The binder covered a mixed surface on a GNAT-family acetyltransferase from Rhodobacterales: a largely hydrophobic patch of helices, and beside it a region of loops and strands bearing aromatic and charged side chains.

Target sequence: MAVLLKAITSADIGPLSQINVREDQKDFIAPNPITIAQVRFEKGAYDFCIWDGETRVGLIAVIDICENDEPEEIDHPEAVYVWRLLIGAGFQGKGYGTAAIGQIEDWAAKRGRPLVQIQAVAENNAAIRLYEKLDYRRTGKMSDGEIQLEKWL

Starting binder, a 79-residue minibinder: RNSQLSEDQMRKIFKAYINELRKIKGDRSDDAELIRALAIFLIKDVKEYLKKVGDEDEFRELTEELRKELAKFEDEEEN

Here is the predicted structure of the unmutated complex.
């Protein structure tokens, strides 16, 4: 598995629009085109197509909180916040989410950020277990039905 | 914030894209093509999203304005 994060170009939009989560997950995350559209106008936001070789498998988008002009009260001011992580239904359970988060941790460290924060809908037990296996710990804070987790780098 | 967009976030995005389409008219760079491609999907995807939000008339008007701006560009392209 050779997972790489690559910046979004116009050529990615059509293919990414065809990459969707399972039907029972659609209320947990926005479709890829909507996320990409938001990123263009959210200060400090960055989006990446997740590639396995020449195959697109998903999208990850982050906010570098110190660059954002409207951070939320629960955001740590020096955090990179994992805003959206979408792995296509047929690619789930294969380690792509783990690999993408690991690359964001490296990306954050290279920018001099000391921690990564993430939120999960409290009912999304699979996502929470994934993050805890990656050594994220719950901060005890919640926002809009989402629990917050973090990892110091 | 990993959930779906709020009505206010959608309104902000639609207005931003209408303004950007006006600025990039004729521009063929990848950044301009990205904006156009995303505008097309905003129009398409908002129908599914609007089933869940309340101010359909405002978003219908914003969608119409996006479509008009895209049509100006498409008239300039070869078929």
């Amino acid at each position: 598995m050779a997972v790489l994060l690559k910046a979004i170009t116009s050529a990615d939009i059509g293919p990414l629009s065809q990459i969707n989560v399972r039907e029972d997950q659609k209320d947990f995350i926005a479709p890829n085109p909507i996320t990409i559209a938001q990123v263009r106008f959210e200060k400090g936001a960055y989006d990446f197509c997740i590639w396995d070789g020449e195959t697109r498998v998903g999208l990850i988008a982050v906010i570098d909180i110190c660059e954002n002009d409207e951070p939320e009260e629960i955001d740590h001011p020096e955090a990179v916040y994992v805003w959206r992580l979408l792995i296509g239904a047929g690619f789930q359970g294969k380690g792509y989410g783990t690999a993408a988060i690991g690359q964001i941790e490296d990306w954050a460290a290279k920018r001099g950020r000391p921690l990564v924060q993430i939120q999960a809908v409290a009912e999304n037990n699979a996502a929470i277990r994934l993050y805890e296996k990656l050594d994220y710990r719950r901060t005890g804070k919640m926002s809009d039905g989402e629990i917050q987790l973090e990892k110091w780098l | 914030r990993n959930s779906q967009l709020s009505e206010d976030q959608m309104r902000k995005i639609f207005k931003a894209y209408i303004n950007e389409l006006r600025k990039i008219k004729g521009d063929r760079s990848d950044d301009a093509e990205l904006i156009r491609a995303l505008a097309i999907f905003l129009i398409k995807d908002v129908k599914e999203y609007l089933k869940k939000v309340g101010d359909e008339d405002e978003f219908r008007e914003l969608t119409e304005e996006l479509r008009k701006e895209l049509a100006k560009f498409e008239d300039e392209e070869e078929n």

All structures and binding changes here were computed, and none was confirmed by measurement. Each round made replacements in the best binder so far, called the template, and was judged against it.

## Round 1: N2D, A16L, E20Y, L34Y

In the binder, Asn2 hydrogen-bonded to target Gln119 and Glu146, Ala16 and Glu20 lay against target Phe41, and Leu34 touched target Ser10, Ile13 and Arg40. With all four replaced, predicted affinity decreased sharply. No reliable bound structure emerged, and no single replacement could be blamed.

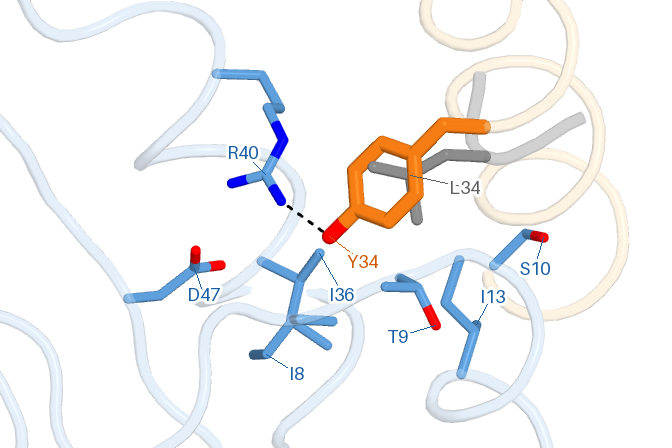
L34Y near target Ile13, Ile36 and Arg40, with the old side chain gray, the new one orange and target residues blue. Throughout, dashed lines are the polar contacts of just the one model drawn; a bond that most other predictions lack is treated as absent in the text.

## Round 2: L34E

Binder Leu34, in the second helix, rested on target Ser10, Ile13 and Arg40. The predicted outcome for L34E was a large loss. Glutamate kept those neighbors and formed a salt bridge with Arg40, but burying a charge beside hydrophobic Ile13 probably cost more than the pairing returned.

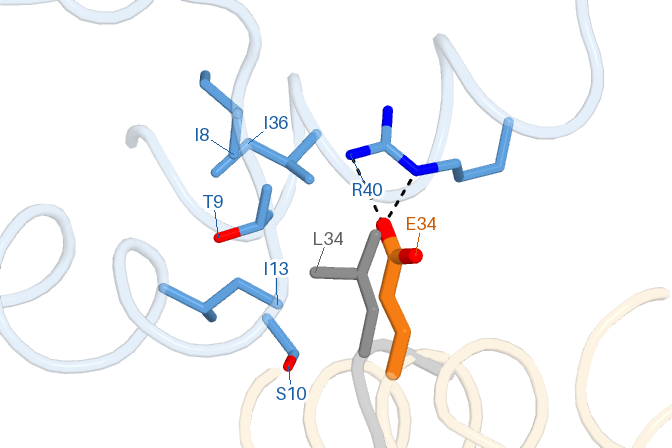
L34E among target Ser10, Ile13 and Arg40.

## Round 3: I13R

Binder Ile13, in the first helix, packed against target Gln38. Once I13R was made, the modelled interaction was severely undermined. The binder found no convincing placement, suggesting that a long, charged side chain suited this spot poorly.

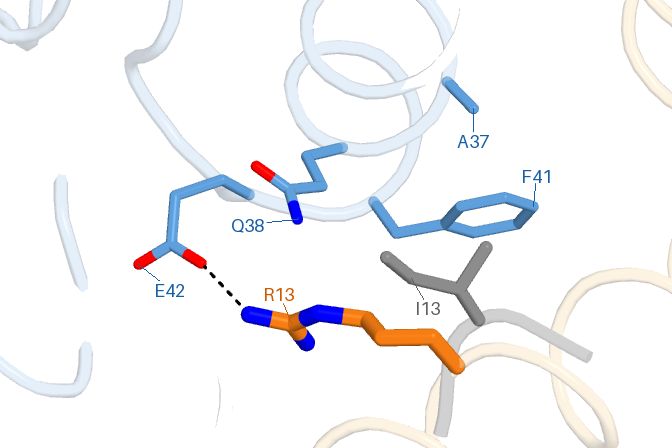
I13R near target Ala37, Gln38 and Phe41.

## Round 4: I13L

The same isoleucine, still against target Gln38, became leucine. For I13L, predicted binding was higher, and this variant became the template. Leu13 reached target Ala37 as well as Gln38. Leucine branches farther from the backbone and favors helices, so it may have fitted better while staying hydrophobic.

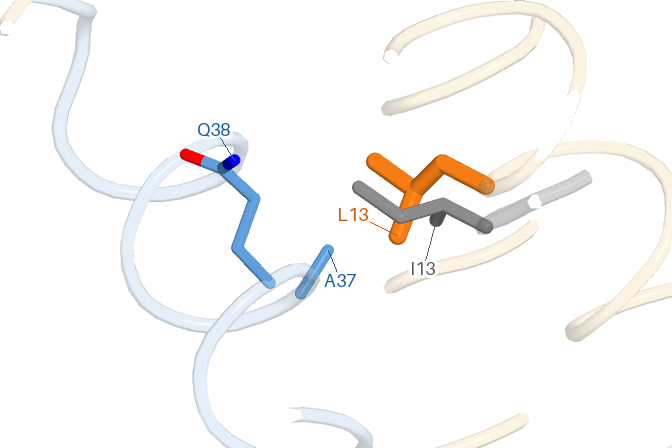
I13L beside target Ala37 and Gln38.

## Round 5: R1K, S3R, L13R, E33D

Binder Arg1 formed salt bridges with target Glu42 and Asp75 and lay against Tyr81 and Trp83. Binder Ser3 hydrogen-bonded to the backbone of target Phe28 and Ala30, Leu13 touched target Ala37 and Gln38, and Glu33 grazed target Ser10. The variant's computed affinity fell steeply, with no dependable complex. Arginine at position 13 might have sufficed, given round 3, but the others could have contributed.

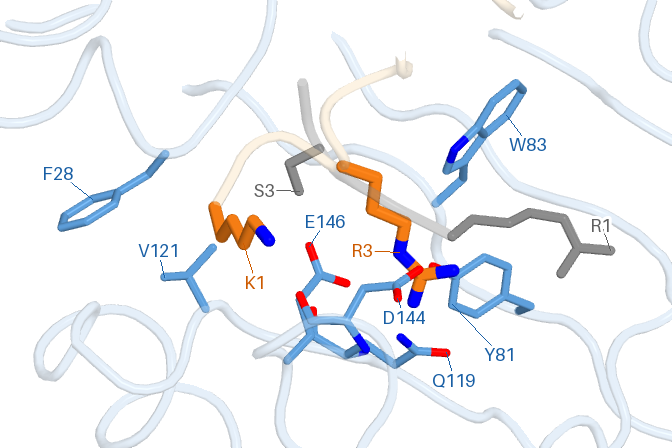
R1K and S3R, laid onto the template's pose, near target Phe28, Trp83 and Glu146.

## Round 6: Q4M, D30P, L34Y, K52H

Binder Gln4 hydrogen-bonded to the backbone of target Lys26 and Asp27, and Asp30 to target Ser10. Binder Leu34 touched target Ser10, Ile13 and Arg40, while Lys52 paired with target Asp27. The predicted outcome was a wash, so the template stayed. Met4 spread over target Asp27 to Ile29, and Tyr34 reached target Ile8, Thr9 and Ile36, but Pro30 and His52 made no lasting contact. Gains and losses may have cancelled.

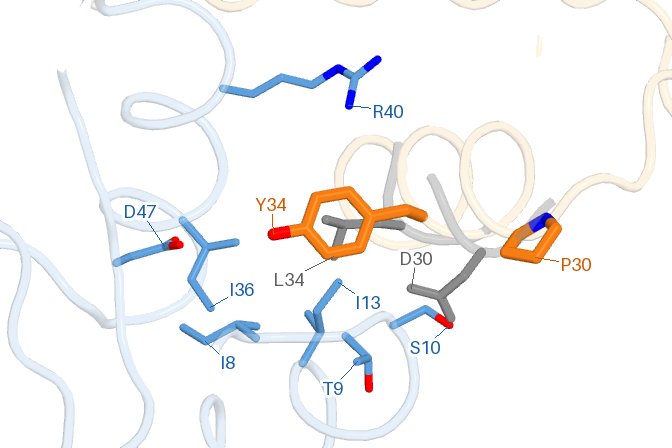
L34Y and D30P near target Thr9, Ser10 and Ile13.

## Round 7: L13N

Binder Leu13 sat on target Ala37 and Gln38. Once L13N was made, the predicted interaction was greatly weakened, leaving no trustworthy pose. Asparagine is near leucine in size, so its polarity, or its poorer fit to a helix, was the likely problem.

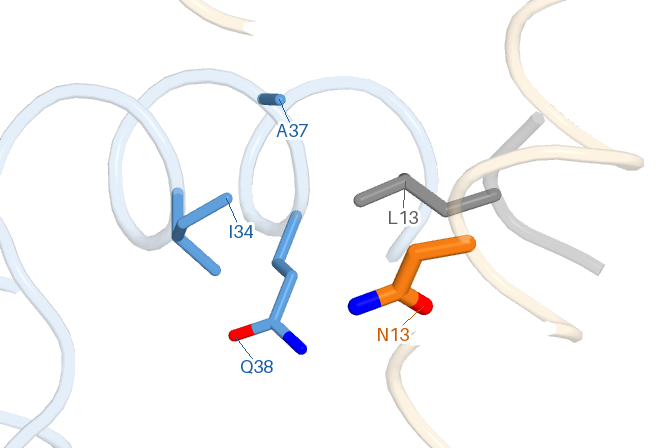
L13N near target Ile34, Ala37 and Gln38.

## Round 8: L13F

An aromatic ring next took Leu13's place against target Ala37 and Gln38. For L13F, modelled binding was lower. Phe13 added target Ile34 and Phe41, but binder Ala16 left that phenylalanine and binder Tyr17 lost its hydrogen bond to the target Ala37 backbone. The ring apparently crowded its neighbors.

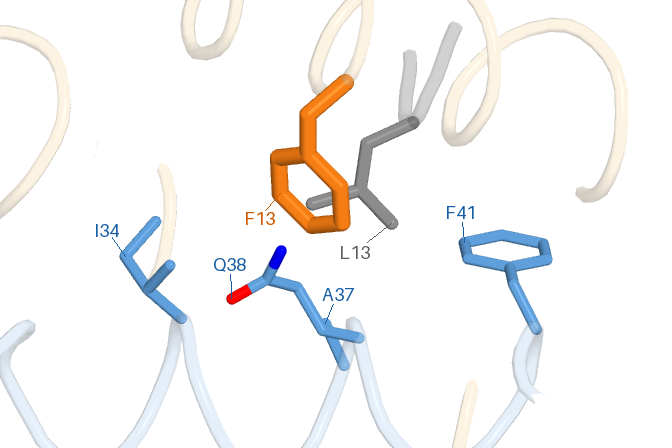
L13F among target Ile34, Ala37, Gln38 and Phe41.

## Round 9: L42N

Binder Leu42, in the second helix, only brushed target Ile34. With L42N, predicted affinity dropped sharply and no credible complex formed. So faint a contact did not explain this; the leucine may have supported the binder's own fold.

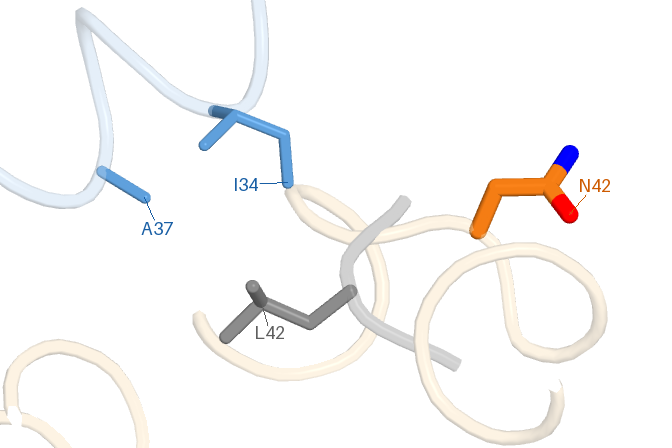
L42N, laid onto the template's pose, near target Ile34 and Ala37.

## Round 10: D45M

Binder Asp45, farther along that helix, had no consistent target partner. The computed outcome for D45M was neither gain nor loss, and it was not kept. Methionine reached target Pro31 and Ile34, but this extra hydrophobic contact seemingly counted for little.

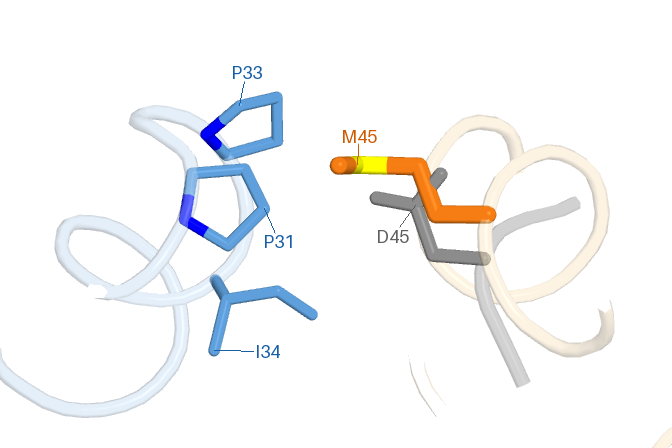
D45M near target Pro31, Pro33 and Ile34.

## Round 11: S3N

Binder Ser3, in the N-terminal loop, touched target Ile29 and hydrogen-bonded to the backbone of Phe28 and Ala30. Once S3N was made, the predicted interaction was strengthened, and the replacement joined I13L in the template. Asn3 gave up Phe28, kept Ile29 and Ala30, and engaged target Arg84, including through a backbone hydrogen bond. It plausibly tied the binder's loop to both a loop and a strand of the target.

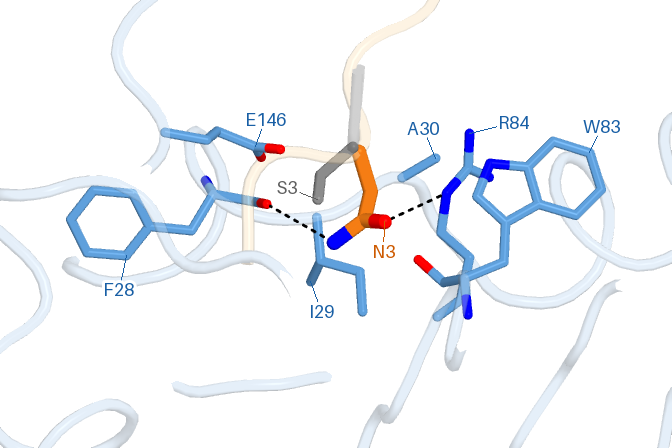
S3N near target Ile29, Ala30 and Arg84.

## Round 12: N3D, L5N, E20W, D30Q

Binder Asn3 held target Ile29, Ala30 and Arg84, and Leu5 lay on target Ile34 and Gln38. Binder Glu20 touched target Phe41, and Asp30 met target Thr9 and Ser10. For this set, expected binding was far lower, without a reliable pose. A new charge near the target's acidic residues or the loss of hydrophobic Leu5 could have mattered, but neither was tested alone.

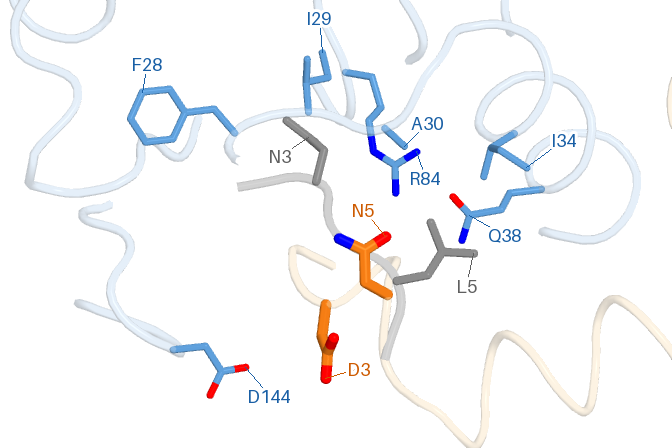
N3D and L5N, laid onto the template's pose, near target Ala30, Ile34 and Arg84.

## Round 13: N2A, L5I, L13F, E20D

Binder Asn2 skimmed target Asp144, Leu5 touched target Ile34 and Gln38, Leu13 touched target Ala37 and Gln38, and Glu20 met target Phe41. The variant's predicted affinity decreased greatly. Ala2's backbone bonded to target Arg84 and Asp20 kept Phe41, but Ile5 and Phe13 both lost target Gln38. L13F had been unfavorable alone, and the others perhaps deepened the loss.

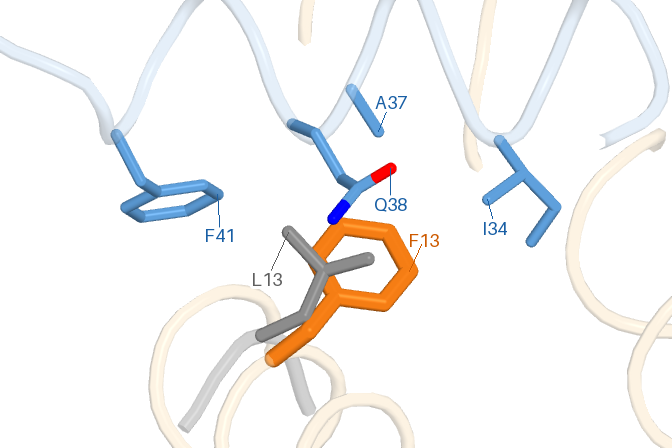
L13F near target Ala37, Gln38 and Phe41.

## Round 14: Q4L

Binder Gln4 lay on target Asp27 and hydrogen-bonded to its backbone. The predicted outcome for Q4L was a draw, leaving the template unchanged. Leucine covered target Asp27, Phe28 and Ile29, apparently trading the hydrogen bond for packing of similar worth.

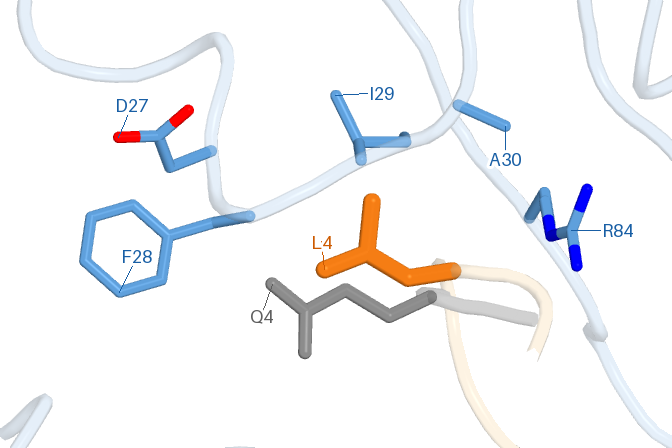
Q4L beside target Asp27, Phe28 and Ile29.

## Round 15: Q4Y, L5S, Q9A, E20Y

Binder Gln4 contacted target Asp27, Leu5 target Ile34 and Gln38, and Glu20 target Phe41, while Gln9 had no stable partner. Once these were replaced, the modelled interaction was undermined. Tyr4 settled on target Ile29 to Pro31 and Ile34, Ser5 and Ala9 held nothing, and Tyr20 only grazed the target. Binder Asn3 lost its backbone hydrogen bonds, suggesting a displaced loop, though the responsible replacement was unclear.

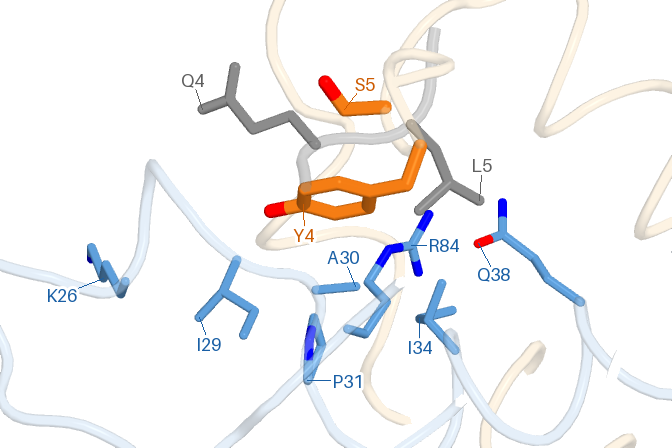
Q4Y and L5S near target Ile29, Pro31 and Ile34, with the template laid onto the new pose.

## Round 16: N2G

Binder Asn2 made only glancing contact with target Asp144. For N2G, predicted binding was steady, and the template stood. Gly2 formed backbone hydrogen bonds with target Trp83 and Arg84, so the side chain seemed dispensable.

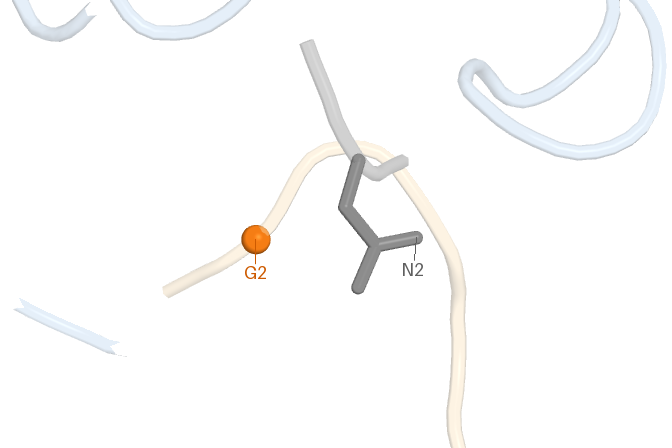
N2G, with the template laid onto the new pose and no target residue close enough to draw.

## Round 17: L34Y

Binder Leu34 still rested on target Ser10, Ile13 and Arg40. With L34Y alone, computed affinity decreased. Tyrosine added target Ile8, Thr9 and Ile36 and left Arg40, while binder Asp30 lost its hydrogen bonds to target Ser10. Its hydroxyl may have suited the hydrophobic patch poorly, though round 6 had tolerated it alongside other replacements.

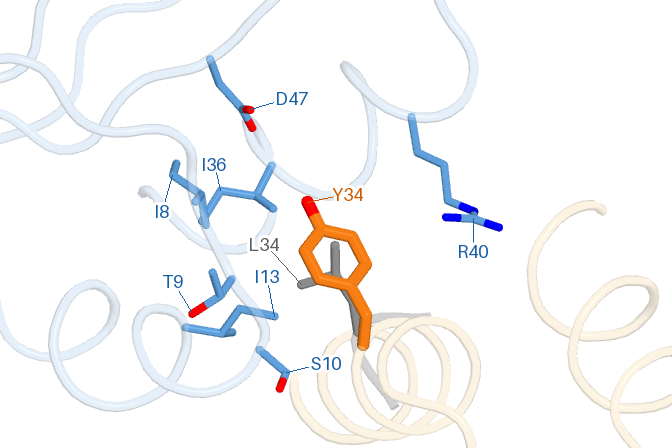
L34Y among target Ile8, Ser10, Ile13 and Ile36.

## Round 18: N2G, Q4L, L34F, L38T

Binder Asn2 brushed target Asp144, Gln4 contacted target Asp27, and Leu34 touched target Ser10, Ile13 and Arg40. Binder Leu38 spanned target Ile13, Pro33, Ile36, Ala37 and Arg40. The predicted outcome was a gain, and all four replacements entered the template.

Gly2 and Leu4 repeated their earlier contacts, Phe34 covered the same target residues as tyrosine had, and Thr38 touched only target Ala37. Binder Arg1 also gained bonds to target Glu42 and Asn68. Since N2G and Q4L had been neutral singly, a ring without a hydroxyl, given room by a smaller neighbor, was a plausible but unisolated explanation. Binder Asp30 again lost target Ser10, so those bonds were evidently not essential.

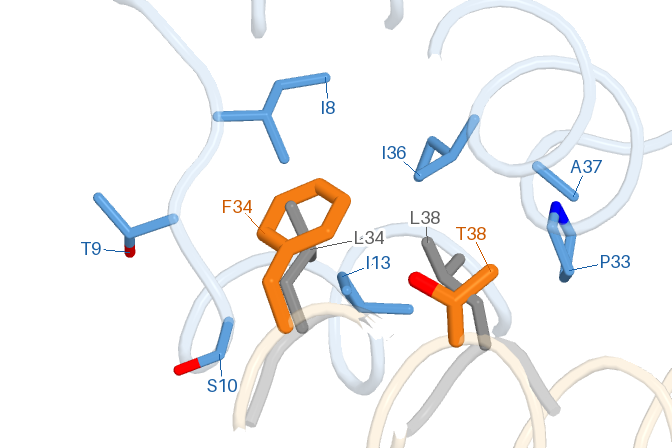
L34F and L38T near target Ile8, Ile13, Ile36 and Ala37.

## Round 19: L4E

Binder Leu4 covered target Asp27, Phe28 and Ile29. Once L4E was made, the predicted interaction was preserved, and leucine was retained. Glutamate touched only target Phe28, suggesting that this position tolerated varied chemistry.

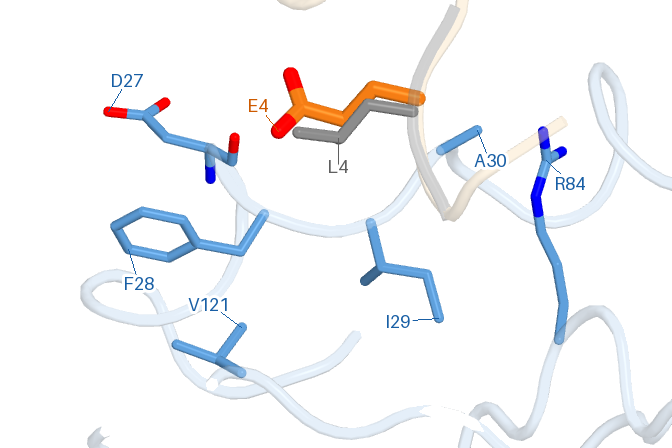
L4E near target Asp27, Phe28 and Ile29.

## The resulting binder

The best design came from round 18 and carried N2G, S3N, Q4L, I13L, L34F and L38T. It was predicted to bind far better than the starting binder.

Final sequence: RGNLLSEDQMRKLFKAYINELRKIKGDRSDDAEFIRATAIFLIKDVKEYLKKVGDEDEFRELTEELRKELAKFEDEEEN

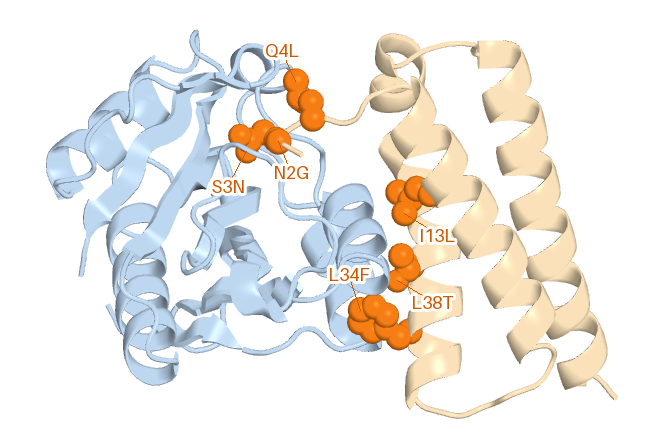
The final complex, with the target pale blue, the binder pale orange and side chains that differ from the start as orange spheres.

The predictions favored an N-terminal loop anchored by polar bonds. Binder Arg1 paired with target Glu42 and Asp75, Gly2 offered its backbone to target Trp83 and Arg84, and Asn3 linked target Ala30, Arg84 and Glu146. Position 4 accepted glutamine, leucine or glutamate. Leu5, on target Ile34 and Gln38, seemed worth keeping, although it was never replaced alone.

On the helices, the predictions favored hydrophobic side chains of the proper size: leucine at binder position 13 against target Ala37 and Gln38, leucine at 42, and phenylalanine at 34 against target Ile8, Ile13 and Ile36, accompanied by threonine at 38. The binder's untested Tyr17 and Phe41 also lay on this patch. The choices to avoid were arginine, asparagine or phenylalanine at 13, glutamate or an unaccompanied tyrosine at 34, and asparagine at 42, even where they offered more contact or a new salt bridge.